An asparagine on a loop next to a short helical stretch is the most distinctive residue of this site on a DUF3168 domain-containing protein. The starting binder, a 120-residue nanobody, met it from CDR1, CDR2 and the framework. All structures were modelled, and whether a change helped, hurt or preserved binding was computed rather than measured.

Target: MKSDGAIKTDVYRYINESGFMNNVNGKLSKTMRPHNSHKEDVVISILANEGTQLQTAIINVNIYIQDQDVDGQFEENTIRVDEICKLAWNLLETFRTSEYAAHAIEQRVYATSTGEHVINNQVEYKLIND

Starting nanobody: QVQLQESGGGLVQAGGSLRLSCAASGSTLSKYVVGWYRQAPGKEREQVAGIGLFGNTKYADSVKGRFTISRDNDTVYLQMNSLKPEDTAVYYCAAHLFMPSRGRGVIAYWGQGTQVTVSS

The predicted pose of the binder on its target:
Amino acid sequence: MKSDGAIKTDVYRYINESGFMNNVNGKLSKTMRPHNSHKEDVVISILANEGTQLQTAIINVNIYIQDQDVDGQFEENTIRVDEICKLAWNLLETFRTSEYAAHAIEQRVYATSTGEHVINNQVEYKLIND
Amino acid sequence: QVQLQESGGGLVQAGGSLRLSCAASGSTLSKYVVGWYRQAPGKEREQVAGIGLFGNTKYADSVKGRFTISRDNDTVYLQMNSLKPEDTAVYYCAAHLFMPSRGRGVIAYWGQGTQVTVSS
């Protein structure tokens, strides 16, 4: 049985040890993005944790990309978003240890009200007990 | 297959400088995310610097302002200035390859390490 916190720690360690964070200028967090951050933060959260045997969870890995300032108007930085989308998918598509297996099931990009776009990666995490 | 070799370690007095190099055999490091790591006796290995695929650099707080990571096509460097005795450690480079569209995670290659000793 693993808690939400333990599952987020597993994913945190994977991302941190992969070197992925060297491609962005923000922080990796298991809880909340730094207050009023304008950096390319990566946030891990639990969308669902199945309660029957606590063997499967759906995790969000959200990456924030600042919109471009083009002559005083902010718009999506499509080149940067595409670069990071591809790397994030390569990182998250499938990964495992002796304790768990995980794989990305969906990646979406959406605008925020704060002048950013979020790359949302949904990851299925399965605990391996055998 | 990639084999990494660190060089440039040695003995230096406090306040001095060293430049470490990390090179790959038969390849370039331009497609890799590269980090410099160190391990002092009795301590866990820690990352001191990293350089991403898009030129982003990151540093541990303990070395920020003193160390500079850089890359040319073939080689990644760590310029270490204002060295302190607490910087004494074995320094490793590691290169991470992100595989596009292959259903694989990240492939990591590590060097054998180079000793840095800073005397007071």

Numbering is sequential along each chain, not by an antibody scheme. The asparagine is target N22, and every change below is in the nanobody.

Round 1 was V33T in CDR1, where valine lay against target G19 and N22. Binding was examined, and the prediction was a gain over the starting design. Threonine kept those contacts and added a hydrogen bond to target N23, probably because it offers a hydroxyl in nearly the same shape as valine. This became the working design.

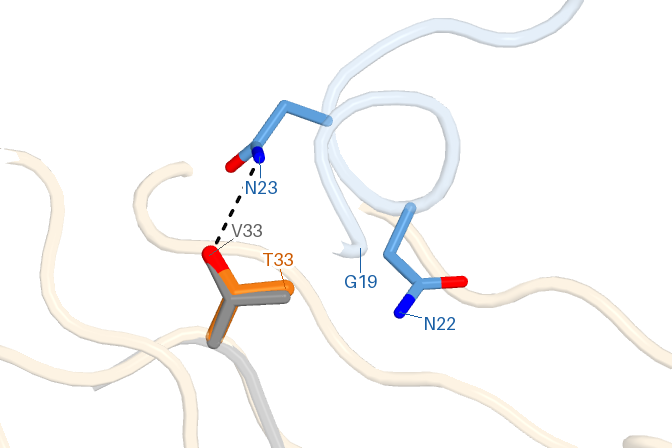
V33T with target G19, N22 and N23, showing the old side chain in gray, the new one in orange and the target in blue. Only one of the repeated predictions is pictured each time, with dashes for its possible hydrogen bonds; only those that persist from model to model count as bonds in the text.

Round 2 was G52S+P100F. In CDR2, G52 made a backbone-to-backbone hydrogen bond with target N22, while P100 in CDR3 rested on target N90. In short, predicted binding went sharply down. The variant could not be placed reliably on the target, so neither change could be singled out.

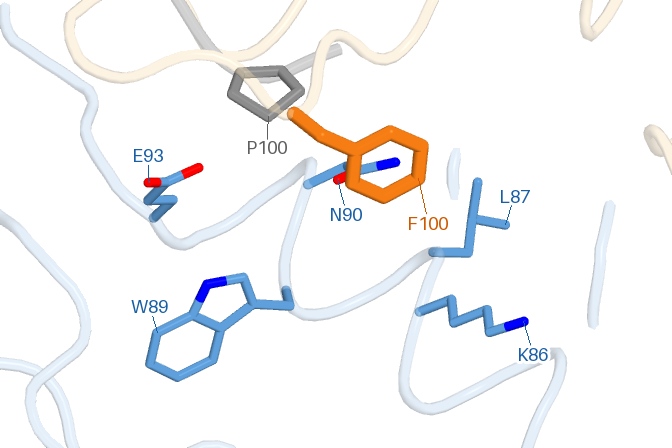
P100F overlaid on the earlier design's pose, near target L87, N90 and E93.

Round 3, G52L+G103S, replaced the same N22-bonded glycine and a CDR3 glycine that grazed target T94. The variant was predicted to bind far less strongly than the working design, and no dependable complex emerged. Where two backbones meet so closely, there may be no room for a side chain.

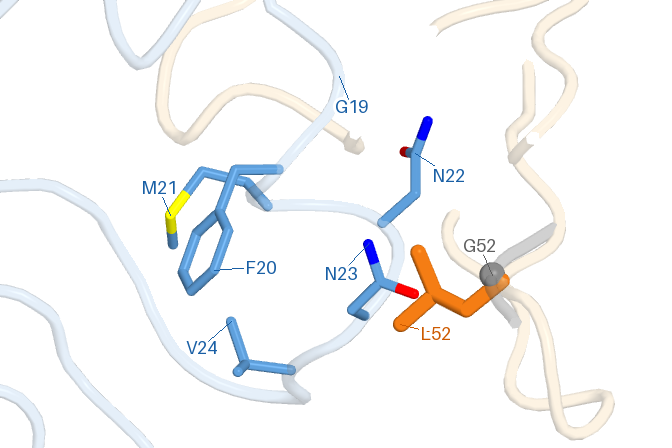
G52L overlaid on the earlier design's pose, beside target G19 through V24.

Round 4 was G50S+G52A, both in CDR2. G50 only brushed target N22, next to the backbone bond from G52. The computed result was a large loss, with the binding mode unresolved. Serine, leucine and alanine at 52 had now all fared badly, which suggests a need for glycine, although each came with a second change.

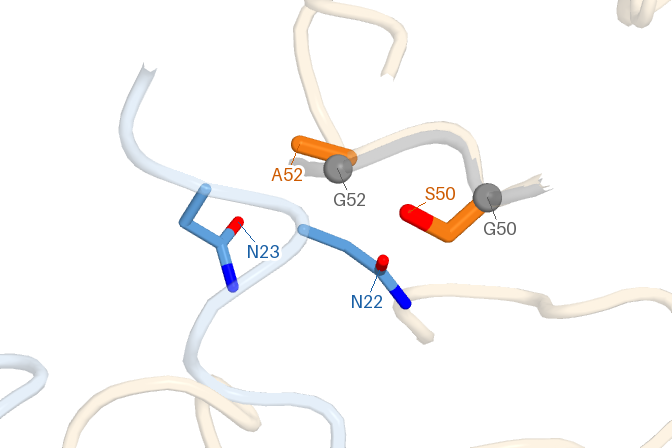
G50S+G52A overlaid on the earlier design's pose, with target N22 and N23.

Round 5 combined G35Y in CDR1 with I51G in CDR2, at positions that made only glancing contact with target N22. The direction of predicted binding was steeply downward, and no trustworthy placement was found. Tyrosine may have crowded the space around N22, or removing isoleucine may have weakened the nanobody's core.

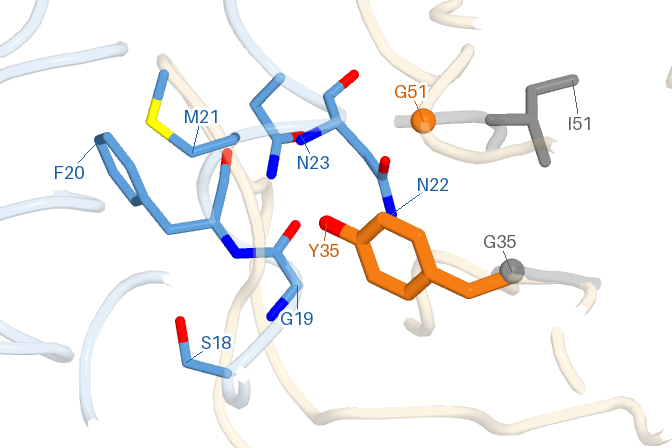
G35Y+I51G overlaid on the earlier design's pose, facing target S18 through N23.

Round 6, G35N+G50N, put asparagines in place of two glycines that skimmed target N22. This variant was expected to bind much more weakly than the working design, and its position on the target was uncertain. Together with the previous two rounds, it hints that these glycines matter for the space they leave open.

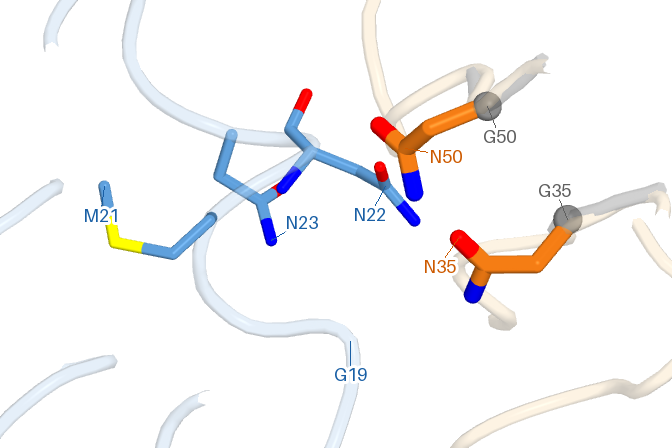
G35N+G50N overlaid on the earlier design's pose, near target M21, N22 and N23.

Round 7 was H96A+P100F, both in CDR3. H96 hydrogen-bonded to the backbone of target E17 and covered S18 and G19, and P100 sat against target N90. The prediction was a heavy loss, without a credible model of the complex. Alanine could hardly replace the ring's contacts, but P100F may have contributed too.

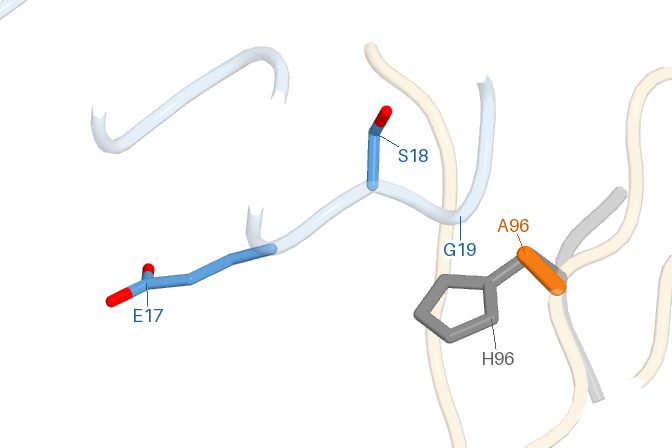
H96A beside target E17, S18 and G19.

Round 8 was N56S+P100F. N56 in CDR2 leaned on target N23, as P100 did on N90. Predicted binding fell a long way. S56 hydrogen-bonded to the N23 backbone, but F100 found no lasting partner, and nanobody L53 and F54 lost contact with target L87 and I84, respectively. Every variant carrying F100 had dropped, so a bulky nonpolar ring may suit this polar spot poorly, though it was never tested alone.

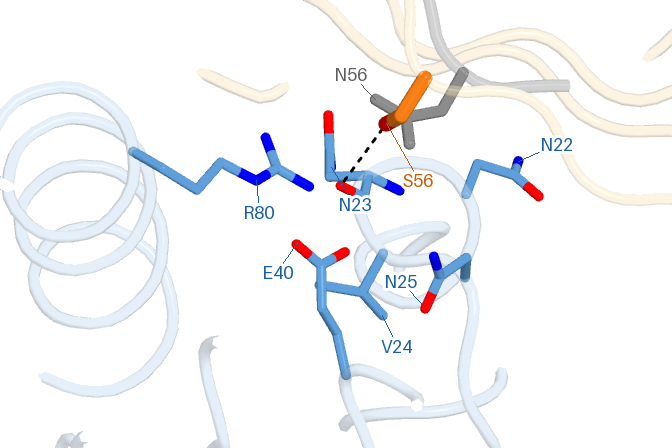
N56S with target N22 through N25, E40 and R80.

Round 9 was F54L+G105F. F54 in CDR2 touched target N23, E83 and I84, and G105 in CDR3 paired its backbone with that of target T94. The variant was predicted to bind far more weakly, and could not be positioned with any certainty. Phenylalanine may have blocked the close backbone approach, although losing the ring at 54 could also have mattered.

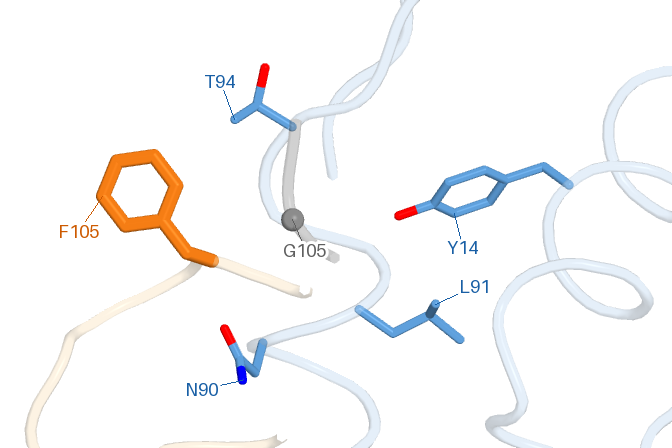
G105F with target Y14, N90, L91 and T94.

Round 10 was F54Y+H96F. The old phenylalanine met target N23, E83 and I84, and the histidine met E17, S18 and G19. The computed result was a gain over the working design. Y54 lay against target E83 and L87, F96 kept S18 and G19 without the E17 hydrogen bond, and nanobody F98 gained a backbone hydrogen bond with target N90. A flat ring may matter more than polarity at 96, but the credit could not be divided. Both changes were carried forward.

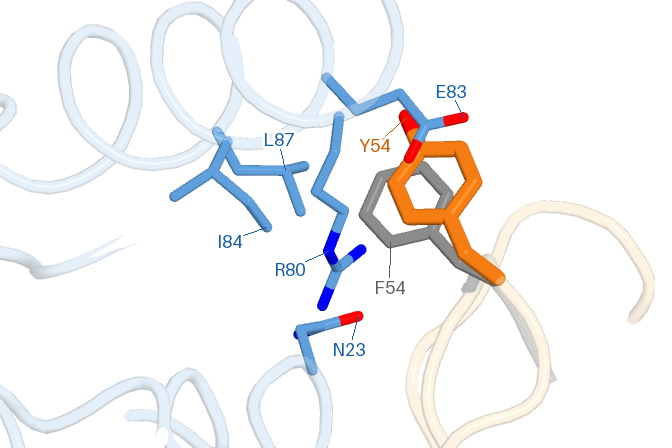
F54Y among target N23, R80, E83, I84 and L87.

Round 11 was P100S+A108T in CDR3. P100 touched target N90, while A108 had no consistent contact. Predicted binding moved upward. S100 sat against target E93 and hydrogen-bonded to it, a natural pairing for a small hydroxyl and a carboxylate. T108 still stayed clear of the target, so serine was the likelier cause, though not isolated. Both joined the working design.

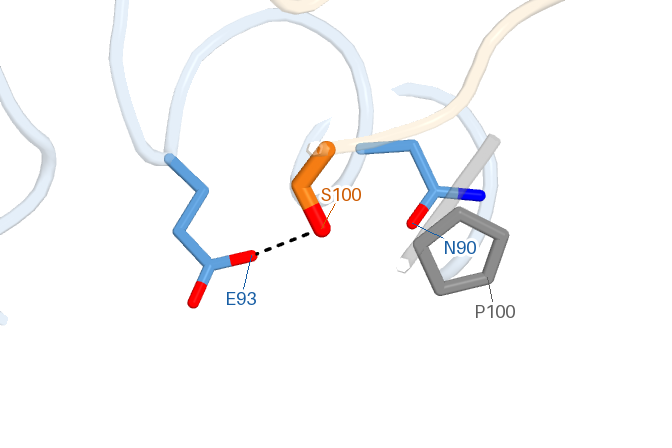
P100S with target N90 and E93, the old binder overlaid on the new pose.

Round 12 was F98I+V106S in CDR3. F98 contacted target S18, F20, L87 and L91 and made a backbone hydrogen bond with N90, while V106 touched S18 and L91. The variant was predicted to bind about as strongly as the working design. I98 still reached F20, L87 and L91, but touched N90 without the hydrogen bond and left S18. S106 gave up L91 and bonded to the S18 backbone. Nanobody S100 gained contact with target N90, and Y54 lost L87. Gains and losses apparently balanced, and the pair was not kept.

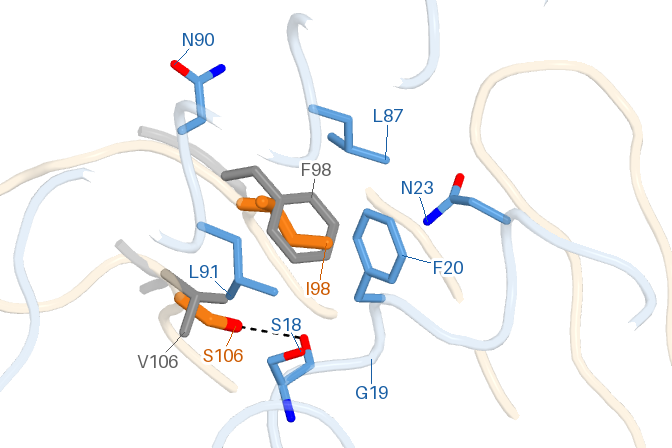
F98I+V106S with target S18, F20, L87, N90 and L91.

Round 13 was L53V+Y54M in CDR2. Both old residues touched target L87, with L53 also making a backbone hydrogen bond with N23 and Y54 contacting E83. The prediction was a loss relative to the working design. The N23 bond and E83 contact survived, but neither new residue reached L87, and nanobody N56 let go of target V24. Poorer coverage of the hydrophobic L87 is a plausible reason.

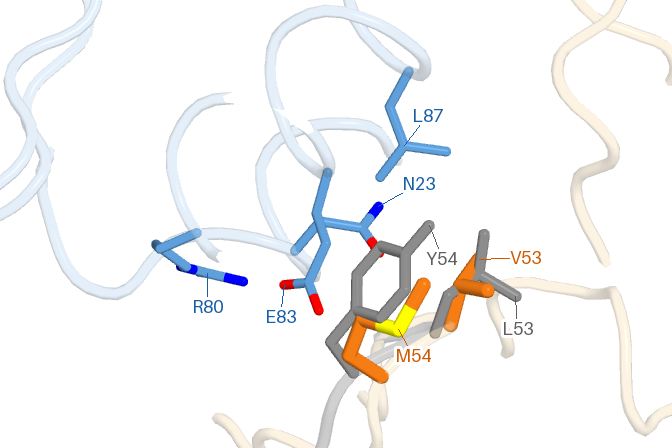
L53V+Y54M near target N23, R80, E83 and L87.

Round 14 was S100K+G105L. S100 hydrogen-bonded to target E93, and the G105 backbone bonded to target Y14 and T94. Predicted binding dropped sharply. K100 formed a salt bridge with E93 and a hydrogen bond to N90, but L105 made no persistent contact. Nanobody T33 traded its N23 bond for one to the G19 backbone, N56 traded its N22 backbone bond for one to R80, and L53 left L87. Leucine probably disrupted the backbone pairing, as phenylalanine may have done, so lysine was not necessarily to blame.

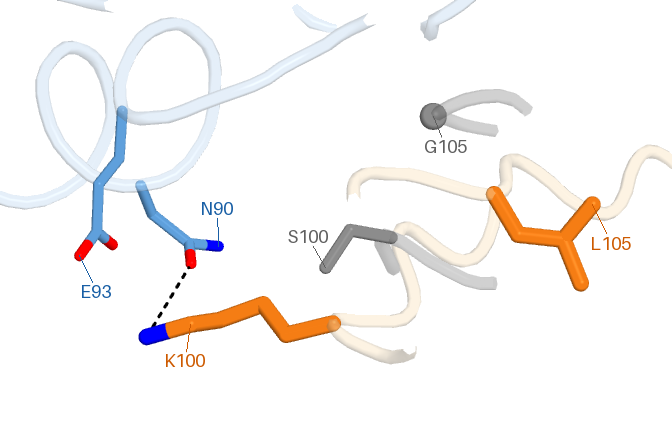
S100K+G105L with target N90 and E93, the old binder overlaid on the new pose.

Round 15 was T33H alone, replacing the threonine that lay against target N22 and hydrogen-bonded to N23. The variant was expected to bind much less strongly, and no convincing complex was obtained. Since valine and threonine were both accommodated, the ring was probably too large.

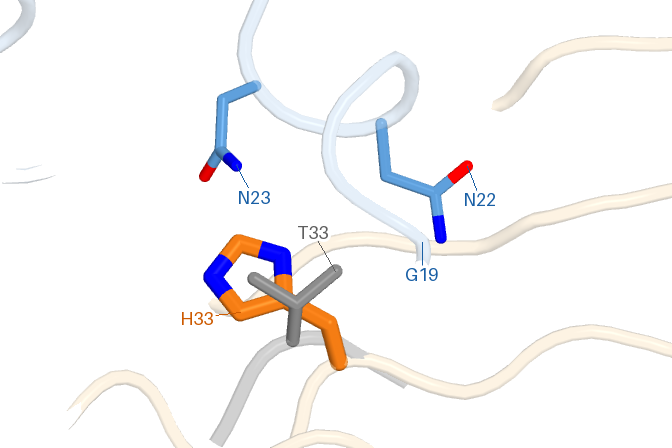
T33H beside target G19, N22 and N23.

Round 16 was F96L+R104Y in CDR3. F96 covered target S18 and G19, and R104 lightly touched target T94 and F95. The computed result was a large loss. L96 kept only S18, and Y104 just grazed T94. Nanobody K58, F98 and S100 picked up contacts, but T33 lost its hold on target N22 and N23, and K58 its bond to the G26 backbone. Losing the ring may have unsettled the fit along the loop, though R104Y could have played a part.

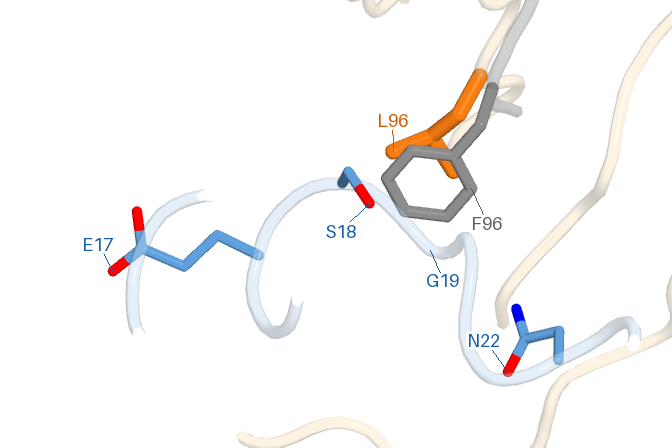
F96L with target E17, S18, G19 and N22.

The best design overall came from round 11 and carried V33T+F54Y+H96F+P100S+A108T. Its modelled interface was confident, and it was predicted to bind far better than the start.

Final nanobody: QVQLQESGGGLVQAGGSLRLSCAASGSTLSKYTVGWYRQAPGKEREQVAGIGLYGNTKYADSVKGRFTISRDNDTVYLQMNSLKPEDTAVYYCAAFLFMSSRGRGVITYWGQGTQVTVSS

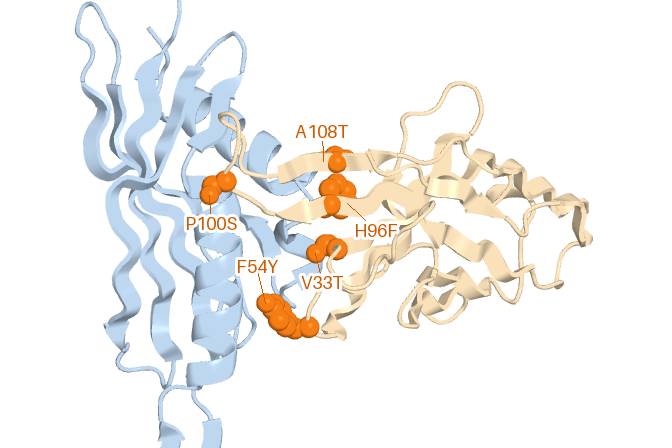
The final complex, with the target in pale blue, the nanobody in pale orange and side chains that differ from the start as orange spheres.

The predictions favor a close fit around the target's N22 loop. That means a small hydroxyl-bearing threonine at nanobody 33 for N23, glycine at 52 for the N22 backbone, and probably glycines at 35 and 50 for clearance. Nanobody Q47, N56 and K58 supply further hydrogen bonds to this loop.

On the neighboring helices, they favor leucine at 53 and an aromatic at 54 over target L87, a ring at 96 over S18 and G19, and a hydrophobe at 98 against F20, L87 and L91. Serine at 100 suits target E93, and glycine at 105 allows backbone bonds to Y14 and T94. Only position 33 was changed on its own, so the other preferences are less certain. What the predictions argue against is extra bulk at 33, phenylalanine at 100, losing the rings at 54 or 96, and any side chain where a glycine lets the two backbones meet.